Editing a nanobody against Shewanella nickel superoxide dismutase

The target is a nickel superoxide dismutase from Shewanella, or possibly one domain of it. The binder is a nanobody of 118 residues. All structures and outcomes here come from a structural model and remain unverified predictions.

Target: MLAKILSQIDRRAPFATVAAHCDIPCKIYDPITAQLAVLTMIRMVDLLEELPAFESMSSNQQAQFIRLIAEKEQHGHKVKDEIRVIWGDYIKQPQLDSYPELHELVHSIMLLASKAKQHIDRTITIELLEKVNRFAEIFWLSKGIAVYVATSPYPPTEKLVYPKLES

Starting nanobody: QVQLVESGGGLVQAGGSLRLSCAASGSNAIIVLMGWYRQAPGKQRDFLAVIYNDGDTDYADSVKGRFTISRDNAKNTAYLQMNSLKVEDTAVYYCAASLSIFTDEEYWGQGTQVTVSS

Computed backbone of the complex, before any changes:
């Protein structure tokens, strides 16, 4: 009785529980969110590399270093989460029949994303981008949508796989 | 594993036409790119034409207007229609294919000889 009443009162501030309560598949899958998260990680590496050695940083530079690391970490988590959603909810046997490497690709993305979070290393983060771009390519091709490669119009100005969507 | 088999090469007089074919097999994945290159004796391999899985095409300036690339996705086959052939078109013609638009991985056929006589 009381727990049921408290549950009804808590519904008016549902932010923490709305996603947990949604059993309806969203059906909205797009690898762009993972691609942008990797771009953000590369950008964080570039900005970190512009800072002096940590021992020589001003207090403001040390605060910036901490914010850049936190953003890179957060976006590493986002890459993993966004790829898991598509891999877990969208990828079925028809995609696996055409692309039997998909599970290995996703696992390598998880390992590289963890490694990119733990290191300030542009090479590792570029390897992650290449894997996420391949996943995006397979995603769009599996939907019967052709792809192209272009330089993204913002820092770090890396190349992304884009769908050829009809206007 | 993609295997490419070219056919349709041979001897032709200048001003004539040939149609090359390239059949792809060995993978269920979408072949994103199919293209043609050629190599004359003592020269580097030259790009000629590429066709995307959606039918978009690109051509080298040297063959634009004379050569037409097409594909039949149901047969996984690309075609190169070569018109107004010149003696300088004499070369081994290679088919290439890729499963990815951005990786450097390409598959190659064995090549087919085209000889244009004056």
């Amino acid at each position: 009785m009381l727990a049921k009443i408290l549950s009804q009162i808590d519904r008016r501030a549902p932010f923490a529980t709305v996603a947990a309560h949604c059993d309806i598949p969203c059906k909205i899958y797009d690898p762009i969110t993972a691609q942008l998260a990797v771009l953000t990680m590369i950008r964080m590496v570039d900005l970190l590399e512009e800072l002096p050695a940590f021992e020589s940083m001003s207090s403001n530079q040390q605060a910036q270093f901490i914010r850049l690391i936190a953003e890179k970490e957060q976006h590493g988590h986002k890459v993993k989460d966004e790829i898991r959603v598509i891999w877990g909810d969208y990828i079925k046997q028809p995609q696996l029949d055409s692309y039997p490497e998909l599970h290995e690709l996703v696992h390598s993305i998880m390992l590289l994303a963890s490694k990119a979070k733990q290191h300030i290393d542009r090479t590792i983060t570029i390897e992650l981008l290449e894997k996420v771009n391949r996943f995006a390519e397979i995603f769009w091709l599996s939907k019967g949508i052709a792809v192209y490669v272009a330089t993204s119009p913002y820092p770090p100005t890396e190349k992304l796989v884009y769908p050829k969507l009809e206007s | 594993q993609v295997q490419l088999v070219e056919s349709g090469g041979g001897l032709v007089q200048a001003g004539g036409s040939l149609r090359l074919s390239c059949a792809a097999s060995g993978s269920n994945a979408i072949i994103v790119l199919m293209g043609w290159y050629r190599q004359a004796p003592g020269k580097q391999r030259d790009f000629l034409a590429v066709i995307y899985n959606d039918g978009d095409t690109d051509y080298a300036d040297s063959v634009k207007g004379r050569f037409t690339i097409s594909r039949d996705n149901a047969k996984n086959t690309a075609y190169l229609q070569m018109n107004s052939l010149k003696v300088e078109d004499t070369a081994v013609y290679y088919c290439a294919a890729s499963l990815s638009i951005f990786t450097d991985e390409e598959y190659w056929g064995q090549g087919t000889q085209v000889t244009v006589s004056s």

The site on the target spans helical residues (D97, S98, E130, N133, R134, E137, L141), strand residues (V147, Y148, V149, V161) and loop residues (Y99, A146, K164). At the start, the binder's CDR1 lies against S98, Y99 and L141, its CDR2 meets A146 and K164, and its CDR3 reaches the strands and the helix around E137. Numbering runs sequentially along each chain and follows no antibody scheme.

The first step, I30R/D54R, is far inferior to the start by the score. In the starting binder, I30 of CDR1 rests on target L141, while D54 of CDR2 touches target A146 and forms a salt bridge with K164. The variant has no reliable pose. Putting charge against a leucine and arginine beside a lysine could each hurt, but their effects cannot be separated.

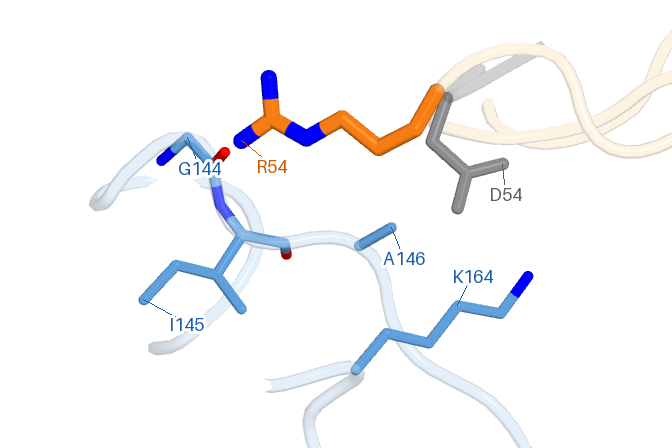
D54R laid onto the earlier pose near target A146 and K164, with the old side chain gray, the new one orange and target residues blue. In every panel, a dashed line is a polar contact in that particular model; the description keeps to bonds found in a majority of the models.

N28Y, in CDR1, is also far inferior by the score. The asparagine sits against target S98, whereas with tyrosine the model cannot place the binder with confidence. The ring may be too bulky for this polar spot.

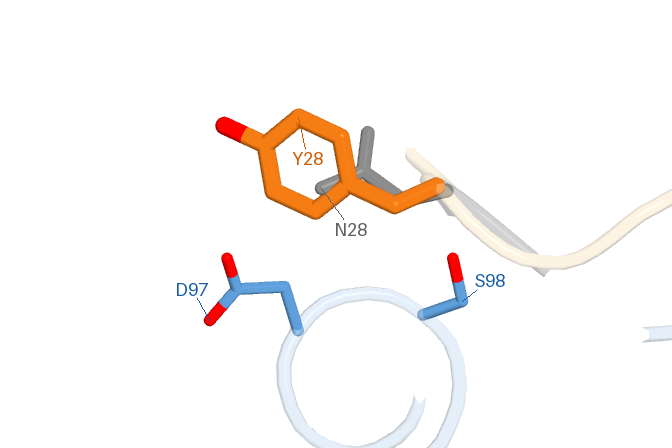
N28Y beside target D97 and S98.

With F102I, in CDR3, the design is superior by the score and becomes the current lead. Phenylalanine lies against target N133, R134, E137, V149 and V161, and isoleucine keeps only N133, R134 and V161. The smaller hydrophobe may let the loop settle differently, since binder I101 now reaches target V149. This design also has a backbone hydrogen bond from binder I30 to target Y99.

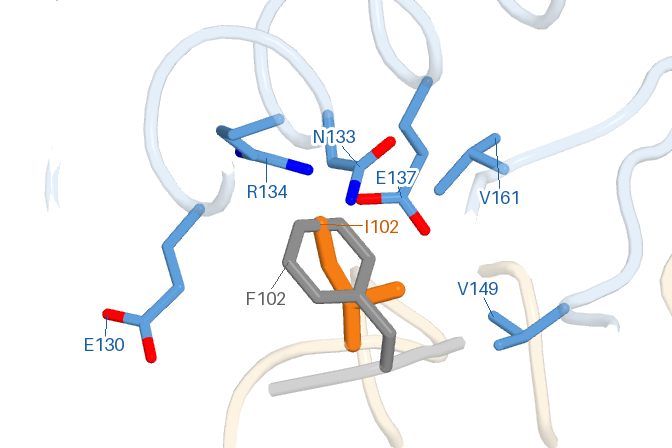
F102I among target N133, R134, E137, V149 and V161.

I102T is inferior to the current lead by the score. Threonine keeps target V161 and gains a hydrogen bond to E137, but gives up N133 and R134, and binder I30 loses its bond to target Y99. The new polar contact apparently does not repay the lost packing.

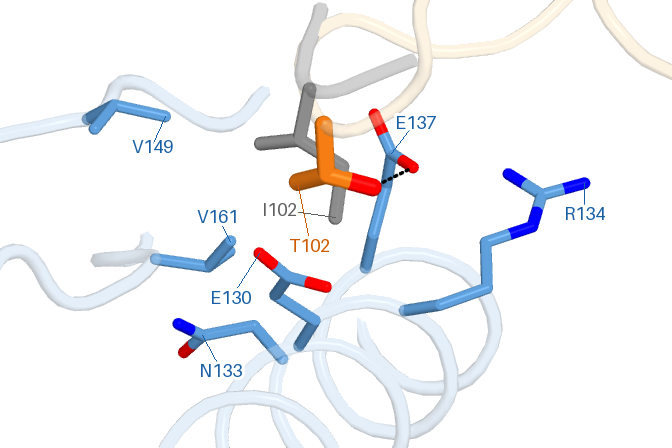
I102T with target N133, R134, E137 and V161.

The next step, I30V/I101Y, is about level by the score, so neither edit is kept. Valine at 30 preserves the contacts with target Y99 and L141. Tyrosine at 101 keeps the backbone hydrogen bond to target E137 and the packing on V147, but loses Y148 and V149. Contact with target A146 passes from binder D54 to N53.

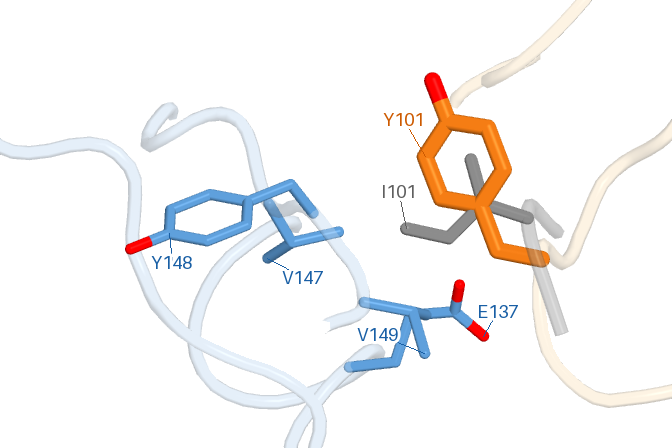
I101Y beside target E137, V147, Y148 and V149.

By the score, S100Y/I101V is far inferior. In the current lead, these CDR3 residues both hydrogen-bond to target E137, and I101 covers the target strand from V147 to V149. No dependable pose emerges for the variant. Tyrosine may crowd the serine's position and valine may fall short of the strand, but the pairing hides which matters.

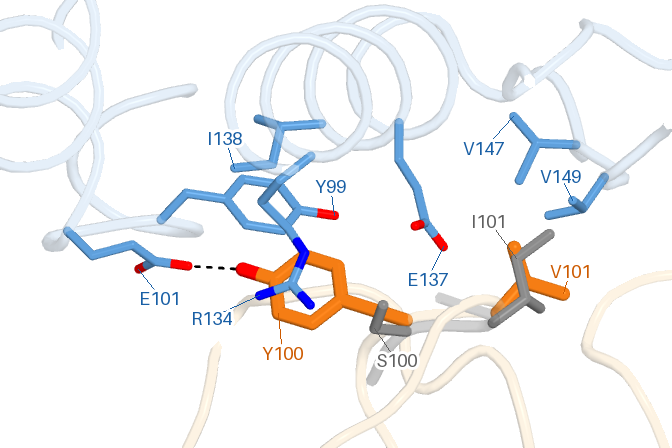
S100Y/I101V near target R134, E137, V147 and V149.

Y52M, in CDR2, proves superior by the score and is carried forward. The tyrosine has no consistent contact with the target, and methionine only grazes target V147 and K164. A flexible side chain may fit this edge more easily, though such faint contacts hardly explain the gain.

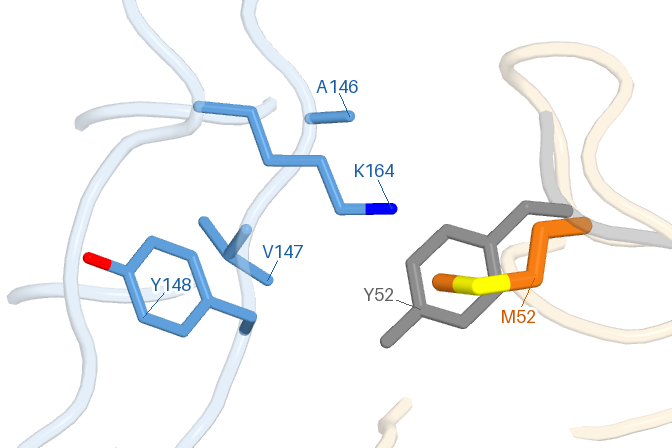
Y52M near target V147 and K164.

I30V/T103I is superior by the score, and both edits join the current lead. Valine again keeps the backbone bond to target Y99 and the packing on L141. In CDR3, T103 makes no lasting contact, while isoleucine lies against target R134, whose long side chain offers a nonpolar stretch. That is a plausible source of the gain, but neither edit is tested alone.

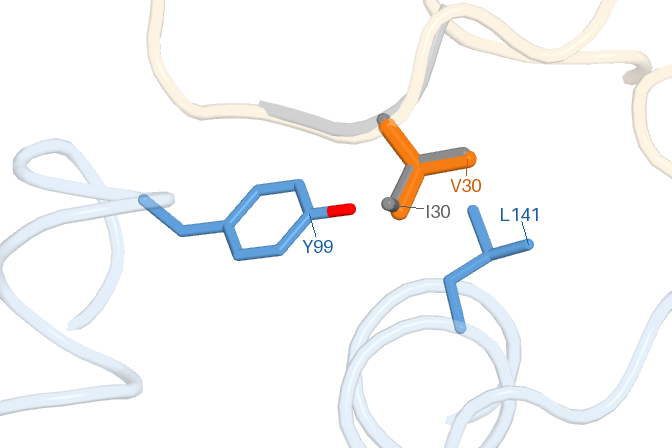
I30V beside target Y99 and L141.

The CDR2 pair N53F/D54W comes out inferior by the score. Binder N53 brushes target L141 and A146, while phenylalanine finds no stable contact. Tryptophan at 54 lies on target A146 and V147 but cannot make the aspartate's salt bridge to K164. Losing that charge pair may outweigh the added packing, although N53F could contribute.

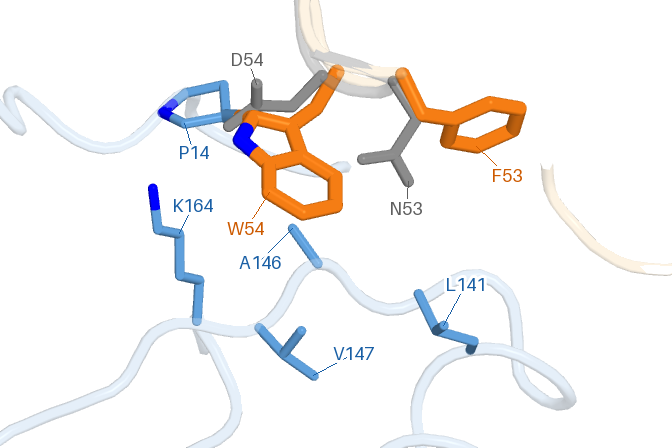
N53F/D54W near target L141, A146, V147 and K164, with the old binder laid onto the new pose.

The reversion I102F is about even with the current lead by the score, and isoleucine stays. The ring regains target E137 and V149, while binder I101 loses target Y148. Isoleucine's earlier advantage thus seems to depend on the rest of the binder, and either hydrophobe serves here.

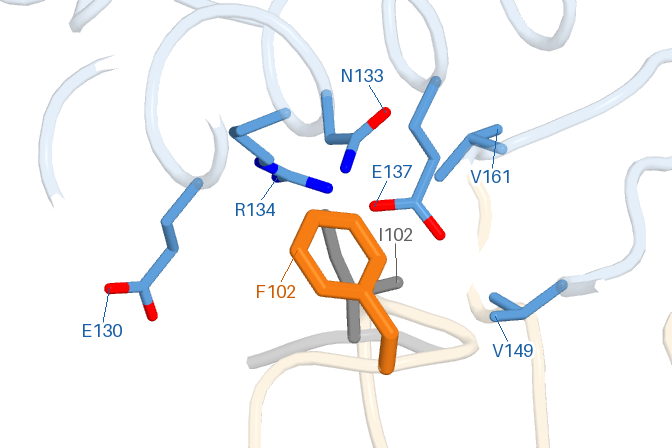
I102F among target N133, R134, E137, V149 and V161.

S100Y/I101F is far inferior by the score. It replaces the serine that bonds to target E137 and the isoleucine that covers the target strand, and the pose becomes too uncertain to read. Both variants with S100Y fare this way, while an aromatic at 101 is tolerated in I30V/I101Y. Suspicion therefore falls on the tyrosine at 100, without proof.

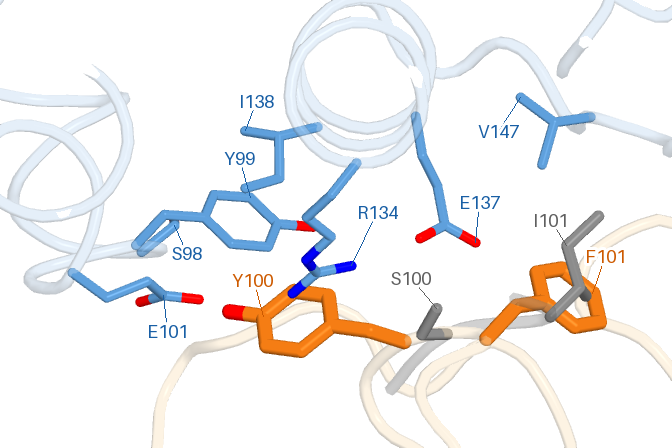
S100Y/I101F laid onto the earlier pose near target R134, E137 and V147.

S100R, made alone, is far inferior by the score. The hydrogen bond to target E137 disappears, and the arginine lies against target R134, bringing positive charges together. The pose shifts, with binder I102 and I103 both leaving R134 and binder I101 now packing on E137. Repulsion probably contributes, and together with the tyrosine variants this suggests little room for a large side chain.

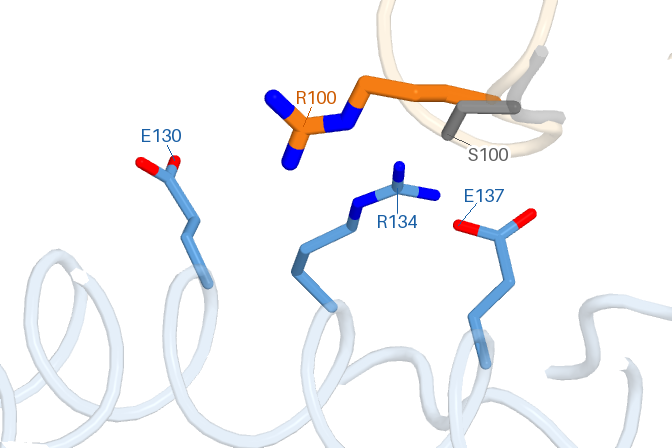
S100R with target E130, R134 and E137.

The edit V30F leaves the design far inferior by the score. Phenylalanine still touches target L141, but the backbone hydrogen bond to target Y99 is gone. The ring may displace CDR1 from a position that valine and isoleucine both allow.

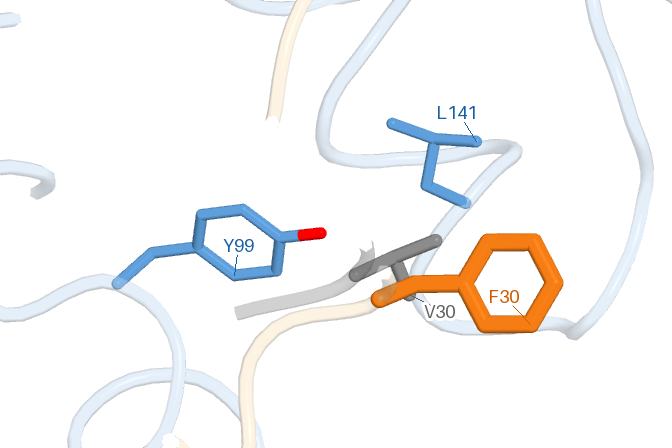
V30F beside target Y99 and L141.

V32I, also in CDR1, is inferior by the score. Valine rests on target L141, and isoleucine keeps that contact while reaching E137 too. The extra carbon may crowd the glutamate that CDR3 bonds to, though no lost contact accounts for the drop.

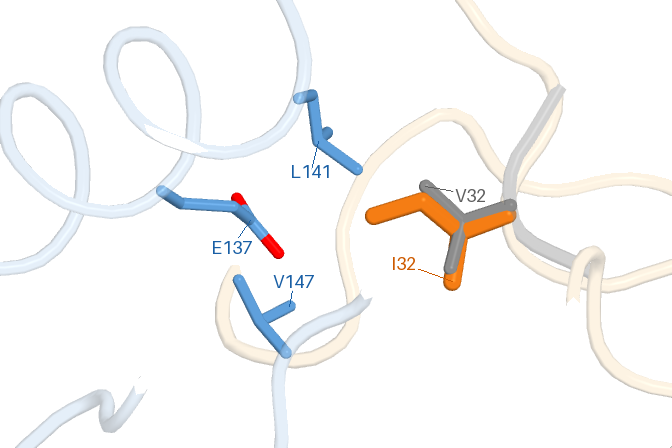
V32I near target E137, L141 and V147.

V32Y is far inferior by the score. Tyrosine keeps target L141, adds A146 and V147, and hydrogen-bonds to the V147 backbone, but binder V30 loses its bond to target Y99. Both enlargements at 32 add contacts and do worse, which suggests that valine already fills the useful space.

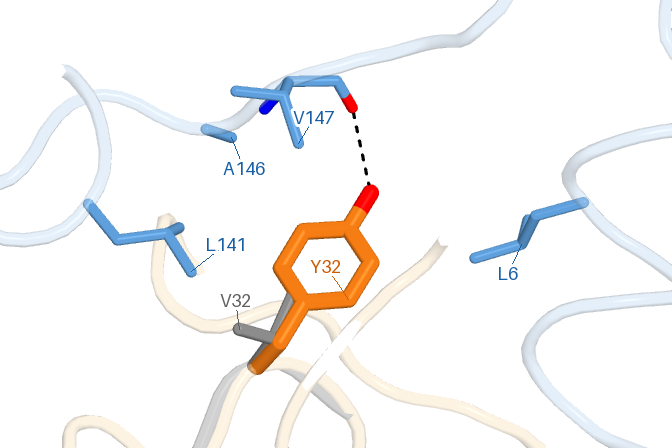
V32Y near target L141, A146 and V147, with the old binder laid onto the new pose.

The best design overall carries I30V/Y52M/F102I/T103I. It is far superior to the start by the score, and its interface is predicted with confidence.

Final nanobody: QVQLVESGGGLVQAGGSLRLSCAASGSNAVIVLMGWYRQAPGKQRDFLAVIMNDGDTDYADSVKGRFTISRDNAKNTAYLQMNSLKVEDTAVYYCAASLSIIIDEEYWGQGTQVTVSS

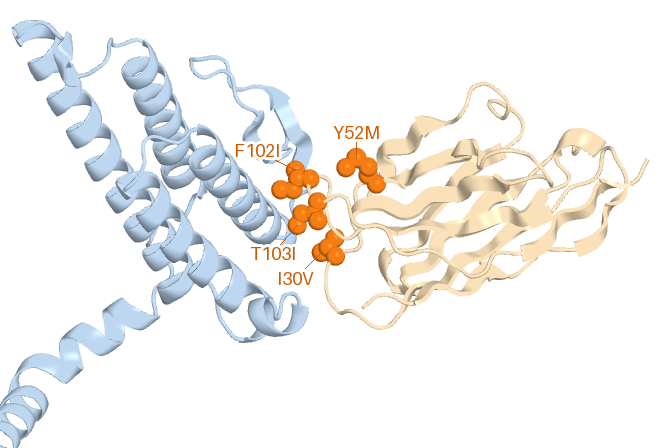
The final complex, with the target pale blue, the binder pale orange and side chains that differ from the start as orange spheres.

Against this target, the predictions favor a compact CDR1. Binder N28 and A29 make backbone hydrogen bonds with target S98, and valines at 30 and 32 cover target L141, with the backbone at 30 bonded to Y99. In CDR2, they favor keeping binder D54 and D56 paired with target K164, and methionine over tyrosine at 52.

In CDR3, they favor a small hydrogen-bonding serine at 100 for target E137, followed by hydrophobic side chains. Binder I101 bonds to E137 through its backbone and covers target V147 to V149, isoleucine or phenylalanine at 102 meets target N133, R134 and V161, and binder I103 rests on R134.

The model argues against aromatic rings at binder positions 28, 30 and 32, and even isoleucine at 32. It also disfavors a large or positive residue at 100, threonine at 102 and, on the evidence of paired edits only, giving up the acid at 54. Extra contacts do not help in these predictions when they come at the cost of the bonds to target Y99, E137 or K164.